Reading an antibody interface with Staphylococcus aureus RimM

The starting design is an antibody Fv set against strands and loops of the PRC barrel domain of the ribosome maturation factor RimM from Staphylococcus aureus. Nothing here is measured: the structures and outcomes all come from computation.

Target sequence: ENEFYYSDIIGCTVFDDQETPIGRVINIFETGANDVWVIKGSKEYLIPYIADVVKEVDVENKKIIITPMEGL

Starting design: VH: QVQLQQSGPRLVRPSQTLSLTCAISGDSVNSHASIWSWIRQSPSRGLEWLGRTAYVFVWFNDYAVSVKSRITVNPDTSRNQFTLQLNSVTPEDTALYYCARELMRMEYGYRYIAYWGQGTLVTVSS VL: QSALTQPASVSGSPGQSITISCTGTSSDVGDLDAVSWYQQHPDKAPKVLLYEVSKRASGVSSRFSGSKSGNTASLTISGLQAEDQADYHCSSGVDFGPDVFGGGTKLTVL

Co-folded model of the target and the binder:
């Protein structure tokens, strides 16, 4: 099953694809289309949960990898 | 400071499409987590949020239930503006229309309307 | 369609304090700190006064203050001045949901 509980995602550490830590997921906003994750690092970021942005979710190791995005 | 400058026709006939433009200065329409809304005001309904477009690395649109079958809000990054299109208008769509920039405290998602355009009075009449 | 309830009008004399209420539900007011307040003079666009219940927007006088108790948020204007005569609107918005507005309150300074 590819669905994750919000409790599995909140608290994960987010990295870009160069293994640079971006921050930690602190909240999730539901939308009619895709969820939006709030990442807290040196700044706060909103990241859409879509395949073009979120490349890997490893709930066992509390690790998420995203595509580098301009403005991150 | 962010400034919002509205333009568009003041008179629209019933069944036609109302189109308004909001030009942005002092920030980019695609700045991260930017939120751009249309709000209208009439004596009978007061202030009424119509819809928004928001940039979170992709564009999200949200529309009020009352108009969602007829409304489109589109960003235009090349002109640094966003537009309202409201189809199939009736005289009940006569109102003062505002574009707006909302700000969000991302941790809790609390939003407020930080900047308002000058307003465009649109009359829908034969 | 959730609406916030405001009194239609309030009045006060110069130098006095007045309070405008904004009542909603637990989901728009009580459980969140998302209420904002806007001042609108005749023929002008609204202007933000307060956000997150009690935070003043840049350049807004400390005569404007906000609070919340239960499902009711309040805007208080102290040291009332003629220039405060305007319409006042409350609003609440969270996440990517709708903005909901109160019906507005006309303040008359006598």
């Amino acid at each position: 099953e590819n669905e994750f509980y919000y409790s599995d995602i909140i608290g994960c550490t987010v990295f870009d694809d160069q293994e640079t830590p971006i921050g930690r997921v602190i909240n999730i906003f539901e939308t009619g289309a895709n969820d939006v994750w709030v990442i807290k690092g040196s700044k706060e970021y909103l990241i859409p949960y879509i395949a073009d942005v979120v490349k890997e979710v490893d709930v066992e190791n509390k690790k998420i990898i995203i595509t580098p995005m301009e403005g991150l | 400071q962010v400034q919002l400058q509205q333009s568009g026709p003041r008179l629209v006939r019933p069944s036609q499409t109302l189109s308004l433009t909001c030009a942005i200065s002092g920030d980019s329409v695609n700045s991260h987590a930017s939120i751009w809304s249309w709000i209208r005001q009439s004596p009978s309904r007061g202030l009424e949020w119509l819809g928004r477009t928001a940039y979170v690395f992709v564009w999200f649109n949200d529309y009020a239930v009352s108009v969602k079958s007829r409304i489109t809000v589109n960003p235009d990054t090349s002109r640094n503006q966003f537009t309202l299109q409201l189809n199939s208008v009736t005289p009940e769509d006569t109102a003062l229309y505002y574009c707006a920039r909302e700000l969000m405290r991302m941790e809790y998602g609390y939003r407020y309307i930080a900047y308002w355009g000058q307003g465009t009075l649109v009359t829908v009449s034969s | 369609q959730s609406a916030l309830t405001q009194p239609a009008s309030v009045s006060g004399s110069p130098g006095q304090s007045i309070t405008i209420s904004c009542t909603g539900t637990s989901s728009d007011v009580g459980d969140l700190d998302a209420v904002s307040w806007y001042q609108q003079h005749p023929d002008k666009a609204p202007k933000v006064l307060l956000y997150e219940v009690s935070k003043r927007a840049s350049g807004v006088s400390s005569r404007f203050s906000g609070s919340k108790s239960g499902n009711t948020a309040s805007l208080t204007i102290s040291g009332l001045q003629a220039e405060d005569q305007a319409d006042y609107h409350c609003s609440s918005g969270v996440d990517f949901g709708p903005d909901v507005f109160g019906g507005g309150t006309k303040l008359t300074v006598l």

Numbering runs sequentially along each chain and follows no antibody scheme. In CDR-H1, heavy-chain His32 hydrogen-bonds to the backbone of target Leu46. In CDR-H2, heavy-chain Val56, Phe57 and Val58 cover a hydrophobic patch around target Leu46, Ile47 and Pro48, while heavy-chain Phe60 meets target Asn34 and Val36. CDR-H3 lies across the strands carrying target Ile26 and Glu44 and shares target Phe29 with CDR-L3. Each candidate is made from the running best, initially this design.

1. What happens with heavy-chain V56L and E107I plus light-chain F96L? Prediction: the candidate is far inferior by the score. Originally, Val56 rests against target Leu46 and Ile47, Glu107 contacts target Ile26 and Asn27, and Phe96 covers target Phe29 and Val36. The replacements are all hydrophobic but differently shaped. The complex cannot be modelled reliably, so the cause stays open.

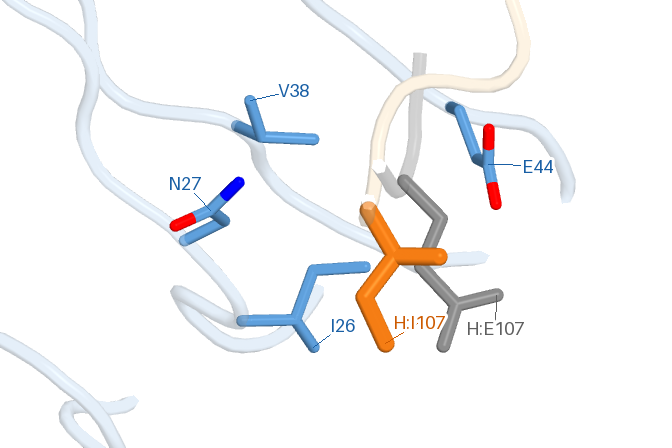
Heavy-chain E107I near target Ile26, Asn27 and Glu44, with the old side chain gray, the new one orange and target residues blue. Here and below, any dashes link polar atoms that lie close in one sampled model; the text counts only contacts that most of the models share.

2. How do heavy-chain V56D, M104Y and M106V fare? Prediction: they weaken modelled binding greatly. Before mutation, Met104 meets target Phe29, and Met106 lies along target Glu44 to Leu46. A charge in place of Val56, beside target Leu46 and Ile47, is plausibly costly, but there is no dependable new structure to confirm it.

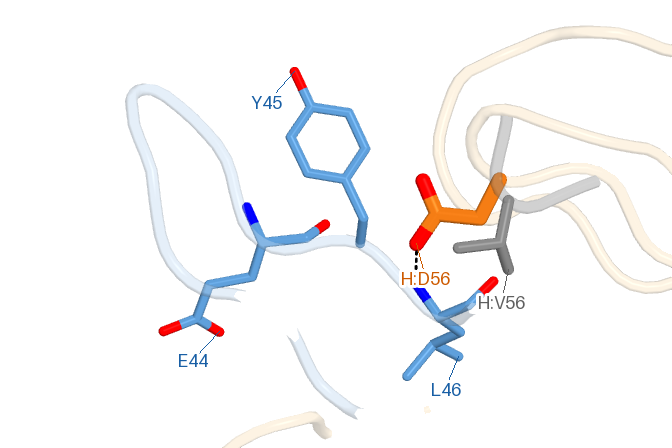
Heavy-chain V56D with target Glu44, Tyr45 and Leu46, the old binder laid onto the new pose.

3. What about heavy-chain H32T with light-chain D95N? Prediction: the pair comes out far behind. Asp95 sits against target Phe29, and His32 bonds to the target Leu46 backbone. Threonine may be too short to make that bond, though the new placement is too uncertain to tell.

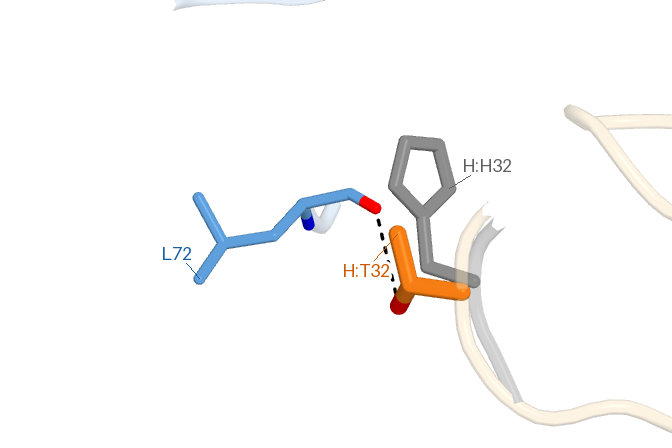
Heavy-chain H32T with target Leu72, the old binder laid onto the new pose.

4. What follows from heavy-chain F60Y and M106S with light-chain D95N? Prediction: the candidate comes out slightly ahead and becomes the running best. Tyr60, which adds a hydroxyl to the ring, hydrogen-bonds to the backbone of target Asn34 and contacts target Thr31, Val36 and Pro48. Ser106 gives up methionine's packing and only grazes target Glu44, while Asn95 stays on target Phe29. The small gain may be a balance of opposing effects.

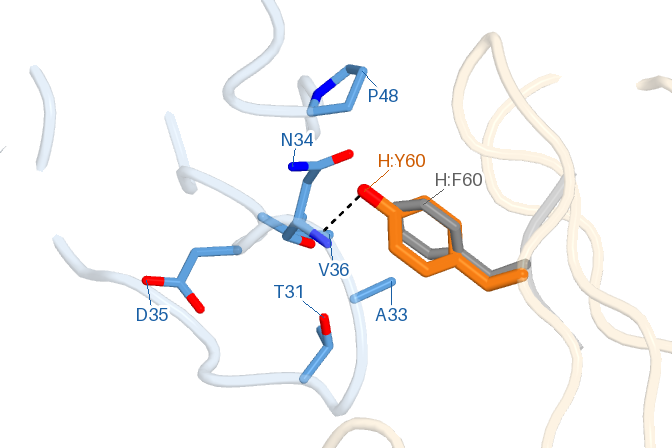
Heavy-chain F60Y among target Thr31, Asn34, Val36 and Pro48.

5. How do heavy-chain S106N and Y108L with light-chain N95D compare? Prediction: they come out about level and are not kept. Like the residues they replace, Asn106 brushes target Glu44, Leu108 skims target Asn27 and Phe29, and Asp95 rests on that same Phe29. Heavy-chain Glu107 gains a backbone hydrogen bond to target Glu44, with no net benefit.

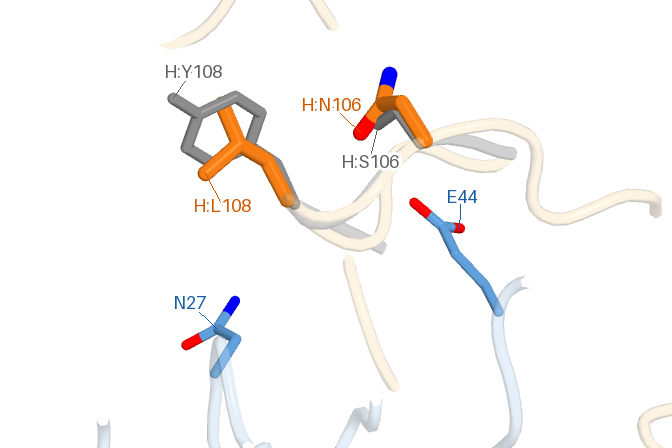
Heavy-chain S106N and Y108L beside target Asn27 and Glu44.

6. What do heavy-chain V56I and F57G do? Prediction: they sharply diminish computed binding. Phe57 normally lies in the hydrophobic patch around target Pro48 and Met69, with Val56 alongside on target Leu46 and Ile47. Glycine removes the whole side chain and loosens the backbone, a likely cost, although no trustworthy arrangement emerges to separate the two mutations.

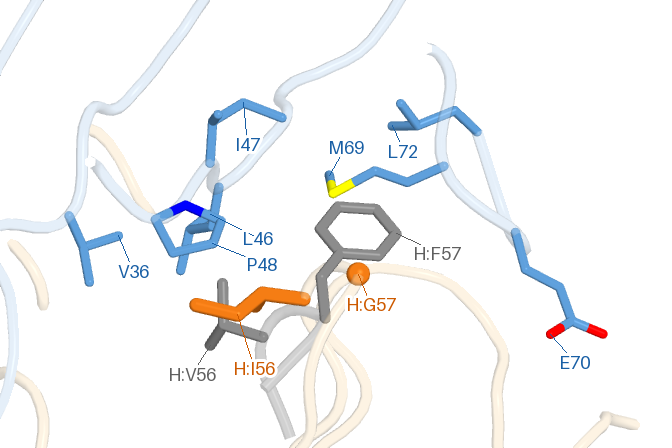
Heavy-chain V56I and F57G with target Leu46, Ile47, Pro48 and Met69.

7. Where do heavy-chain A33L, V58Q and Y108V land? Prediction: far behind the running best. Ala33 and Tyr108 touch the target only lightly, whereas Val58 sits against target Pro48. Leucine might crowd target Leu46, or polar glutamine might suit the proline poorly, but the new model is too uncertain to decide.

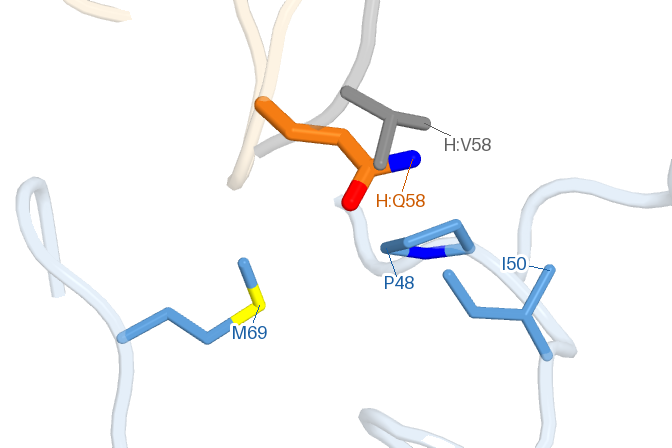
Heavy-chain V58Q near target Pro48, Ile50 and Met69.

8. And heavy-chain H32Q, A33V and S106I? Prediction: this candidate is greatly inferior by the score. It replaces the histidine bonded to target Leu46 and enlarges two small residues at the edge of target Leu46 and Glu44. With no reliable placement, the new contacts cannot be read.

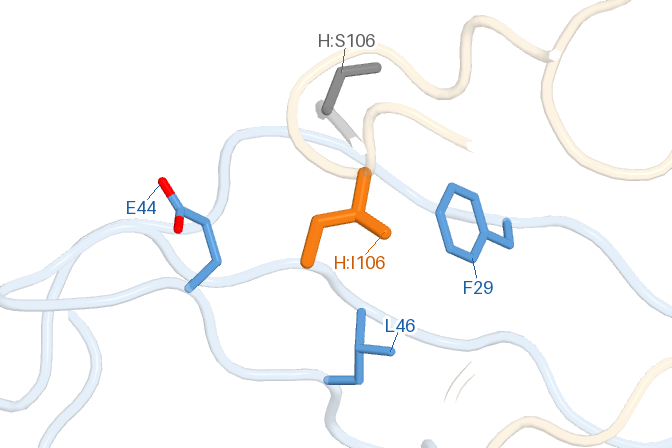
Heavy-chain S106I with target Phe29, Glu44 and Leu46.

9. What does heavy-chain H32I do alone? Prediction: it weakens modelled binding severely. The complex is again unresolved, but here a single mutation is responsible. Histidine both leans on target Leu46 and bonds to its backbone. The isoleucine side chain cannot hydrogen-bond, which suggests that hydrophobic bulk is not enough here.

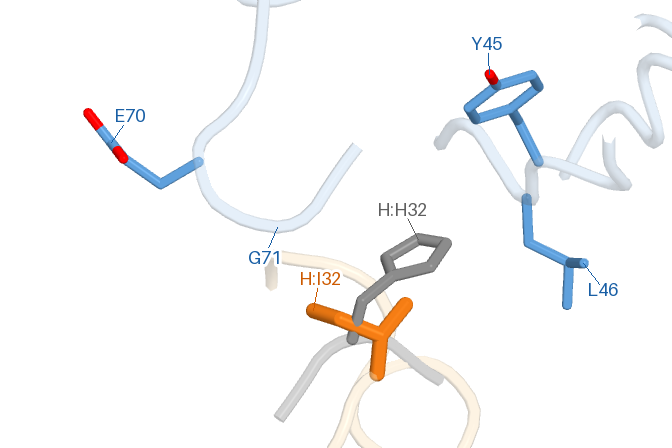
Heavy-chain H32I near target Tyr45, Leu46, Glu70 and Gly71.

10. How about heavy-chain H32N and Y60L with light-chain G93S? Prediction: the candidate comes out behind. Asn32 keeps the bond to target Leu46 but loses the packing. Leu60 retains target Thr31 while giving up target Val36, Pro48 and the Asn34 bond. Ser93, like glycine, makes no lasting contact. Neighboring contacts shift both ways, so thinner packing is only a plausible explanation.

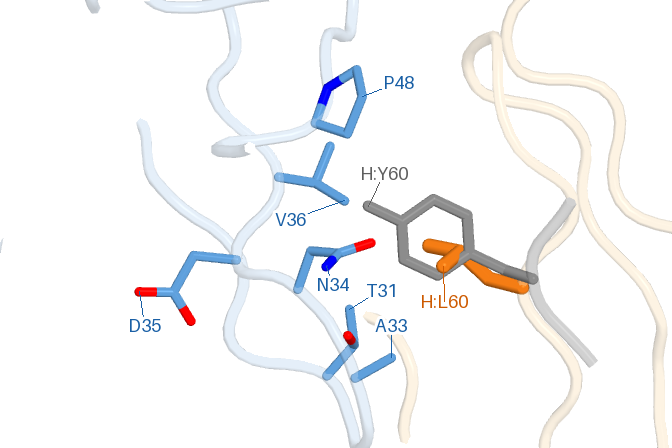
Heavy-chain Y60L among target Thr31, Asn34, Val36 and Pro48.

11. What comes of heavy-chain Y108K with light-chain N95G? Prediction: the pair slightly boosts computed binding and is carried forward. Lys108 skims target Asn27 and Phe29 as tyrosine does, and Gly95 has less contact with that Phe29 than asparagine. Heavy-chain Glu107 gains a backbone bond to target Glu44, but it also does so in candidate 5, so the contacts do not clearly explain the gain.

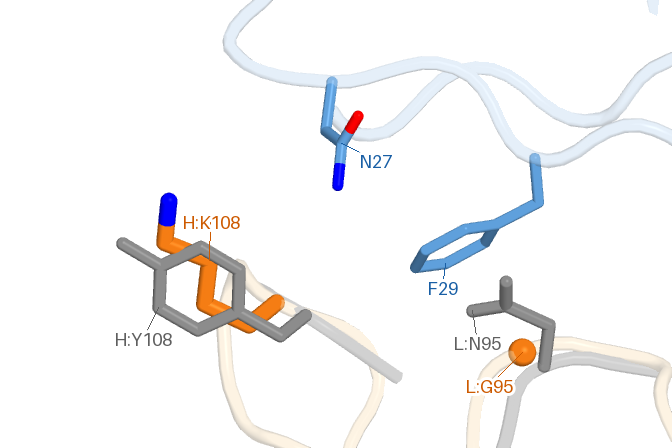
Heavy-chain Y108K and light-chain N95G beside target Asn27 and Phe29.

12. What is the effect of heavy-chain F57W and Y60L? Prediction: the candidate is inferior by the score. Trp57 keeps phenylalanine's partners, adds target Ile47, Val53, Pro68 and Glu70, and bonds to that glutamate's backbone. However, Leu60 loses tyrosine's packing and its bond to target Asn34, and heavy-chain His32 and Val56 lose packing against target Leu46 and Ile47 respectively. A wider footprint at one position can come with losses elsewhere.

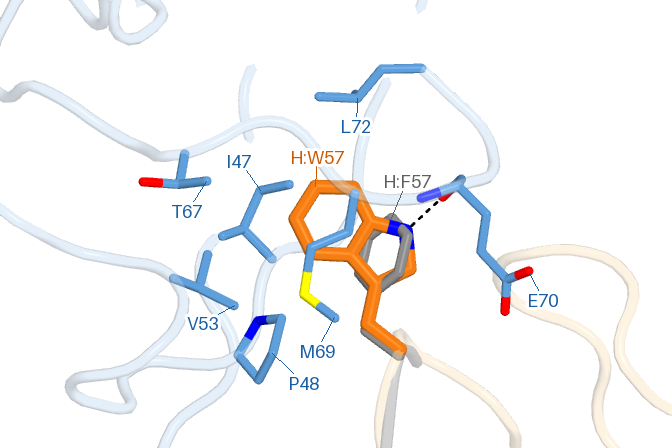
Heavy-chain F57W with target Ile47, Pro48, Val53, Met69, Glu70 and Leu72.

13. How do heavy-chain H32Q and A33V fare with light-chain V94I? Prediction: they diminish modelled binding. Val33 presses closer to target Leu46 than alanine does, but Gln32 loses the backbone bond there and makes only glancing contact. Heavy-chain Val58 and Tyr60 also slip off target Pro48. Light-chain position 94 has no stable contact either way, so suspicion falls on the CDR-H1 pair.

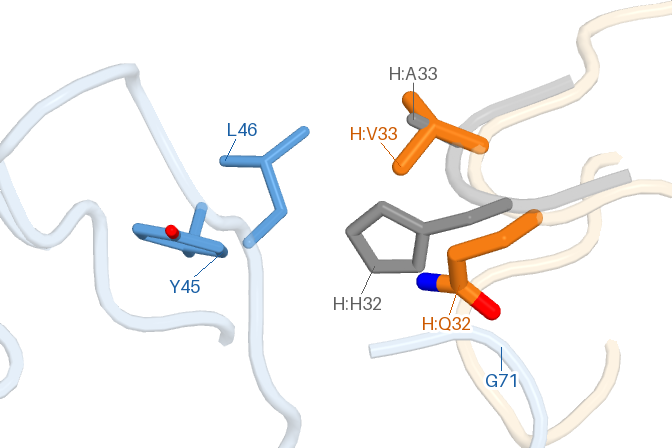
Heavy-chain H32Q and A33V near target Tyr45, Leu46 and Gly71.

14. What does heavy-chain Y60L do by itself? Prediction: it roughly ties with the running best, and tyrosine stays. Leucine loses the bond to target Asn34 and only brushes that loop. Other contacts rearrange, with heavy-chain Phe57 reaching target Ile47 and light-chain Phe96 reaching target Leu46, perhaps in compensation. The tie suggests that the setback in candidate 12 depends on the tryptophan, alone or combined with leucine.

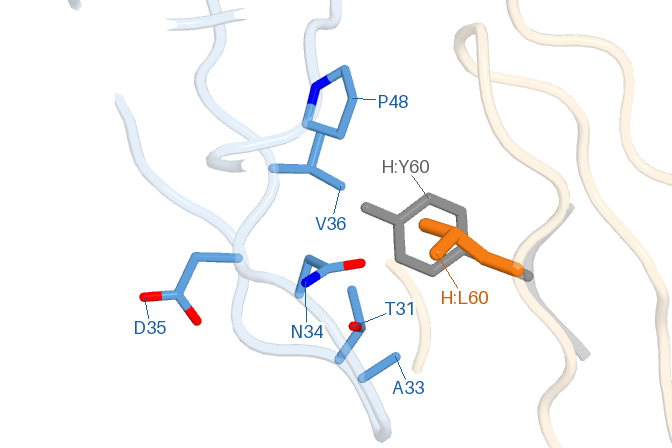
Heavy-chain Y60L beside target Thr31, Ala33, Asn34 and Val36.

15. What about heavy-chain H32W alone? Prediction: it comes out slightly behind. Tryptophan keeps the bond to the target Leu46 backbone, but its packing moves to target Met69, Gly71 and Leu72, and heavy-chain Val58 leaves target Pro48. Having a ring that donates a hydrogen bond may explain why it costs so much less than isoleucine.

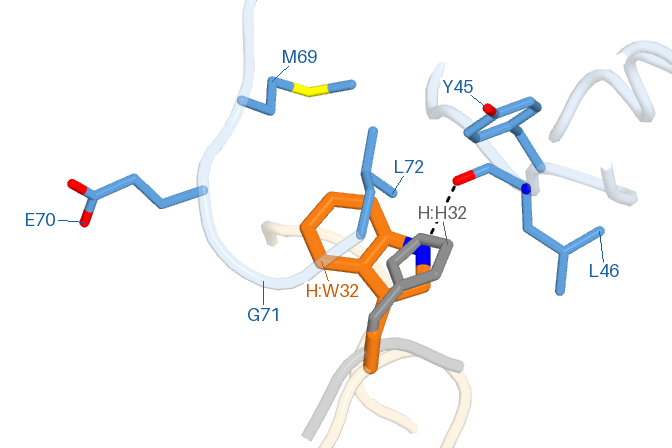
Heavy-chain H32W with target Leu46, Met69, Gly71 and Leu72.

16. Where do heavy-chain A33S, R105N and S106F lead? Prediction: they strengthen computed binding, giving a new running best. Phe106 lies against target Glu44 and Leu46, where serine hardly reaches the glutamate. Ser33 still just grazes target Leu46, and position 105 still has no lasting contact. The ring's coverage of the strand is the likeliest contributor, though it is not tested alone.

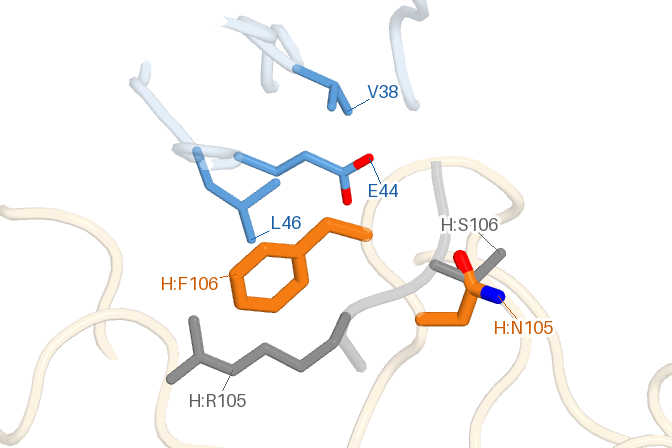
Heavy-chain S106F and R105N near target Val38, Glu44 and Leu46.

17. What does heavy-chain V58I change? Prediction: it is slightly superior by the score and is kept. Isoleucine preserves valine's contact with target Pro48 and extends to target Ile50. Its extra carbon probably covers a little more hydrophobic surface.

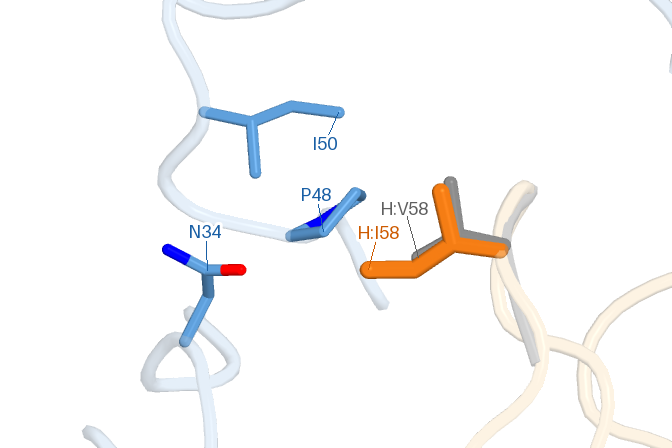
Heavy-chain V58I with target Asn34, Pro48 and Ile50.

Candidate 17 is the best overall, carrying heavy-chain A33S, V58I, F60Y, R105N, M106F and Y108K and light-chain D95G. It comes out far ahead of the start in the prediction, with moderate confidence in its modelled interface.

Final design: VH: QVQLQQSGPRLVRPSQTLSLTCAISGDSVNSHSSIWSWIRQSPSRGLEWLGRTAYVFIWYNDYAVSVKSRITVNPDTSRNQFTLQLNSVTPEDTALYYCARELMNFEKGYRYIAYWGQGTLVTVSS VL: QSALTQPASVSGSPGQSITISCTGTSSDVGDLDAVSWYQQHPDKAPKVLLYEVSKRASGVSSRFSGSKSGNTASLTISGLQAEDQADYHCSSGVGFGPDVFGGGTKLTVL

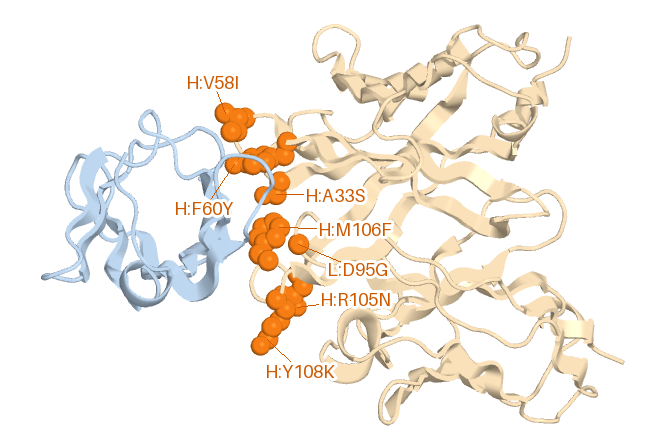
The whole final complex, with the target pale blue, the binder pale orange and side chains that differ from the start as orange spheres.

The predictions favor a binder that combines hydrophobic coverage with a hydrogen bond to the backbone of target Leu46. Histidine at heavy-chain position 32 supplies that bond best among the residues tried. Along target Leu46 to Ile50 and Met69, the favored set is heavy-chain Val56, aromatic Phe57 and branched Ile58. Heavy-chain Tyr60 fits the loop around target Asn34, although leucine can do about as well. An aromatic ring at heavy-chain position 106 appears to suit target Glu44 and Leu46. Heavy-chain Met104 and light-chain Phe96 cover target Phe29, and heavy-chain Glu107 makes backbone bonds to target Asn27 and Glu44, though none of these three is varied alone.

The predictions argue most directly against a heavy-chain residue 32 that cannot hydrogen-bond. On the weaker evidence of combined mutations, they also disfavor glycine or tryptophan at heavy-chain position 57, charged or polar residues at 56 and 58, and bulkier hydrophobic residues at 33. Heavy-chain position 108 and light-chain position 95 appear more tolerant of varied chemistry.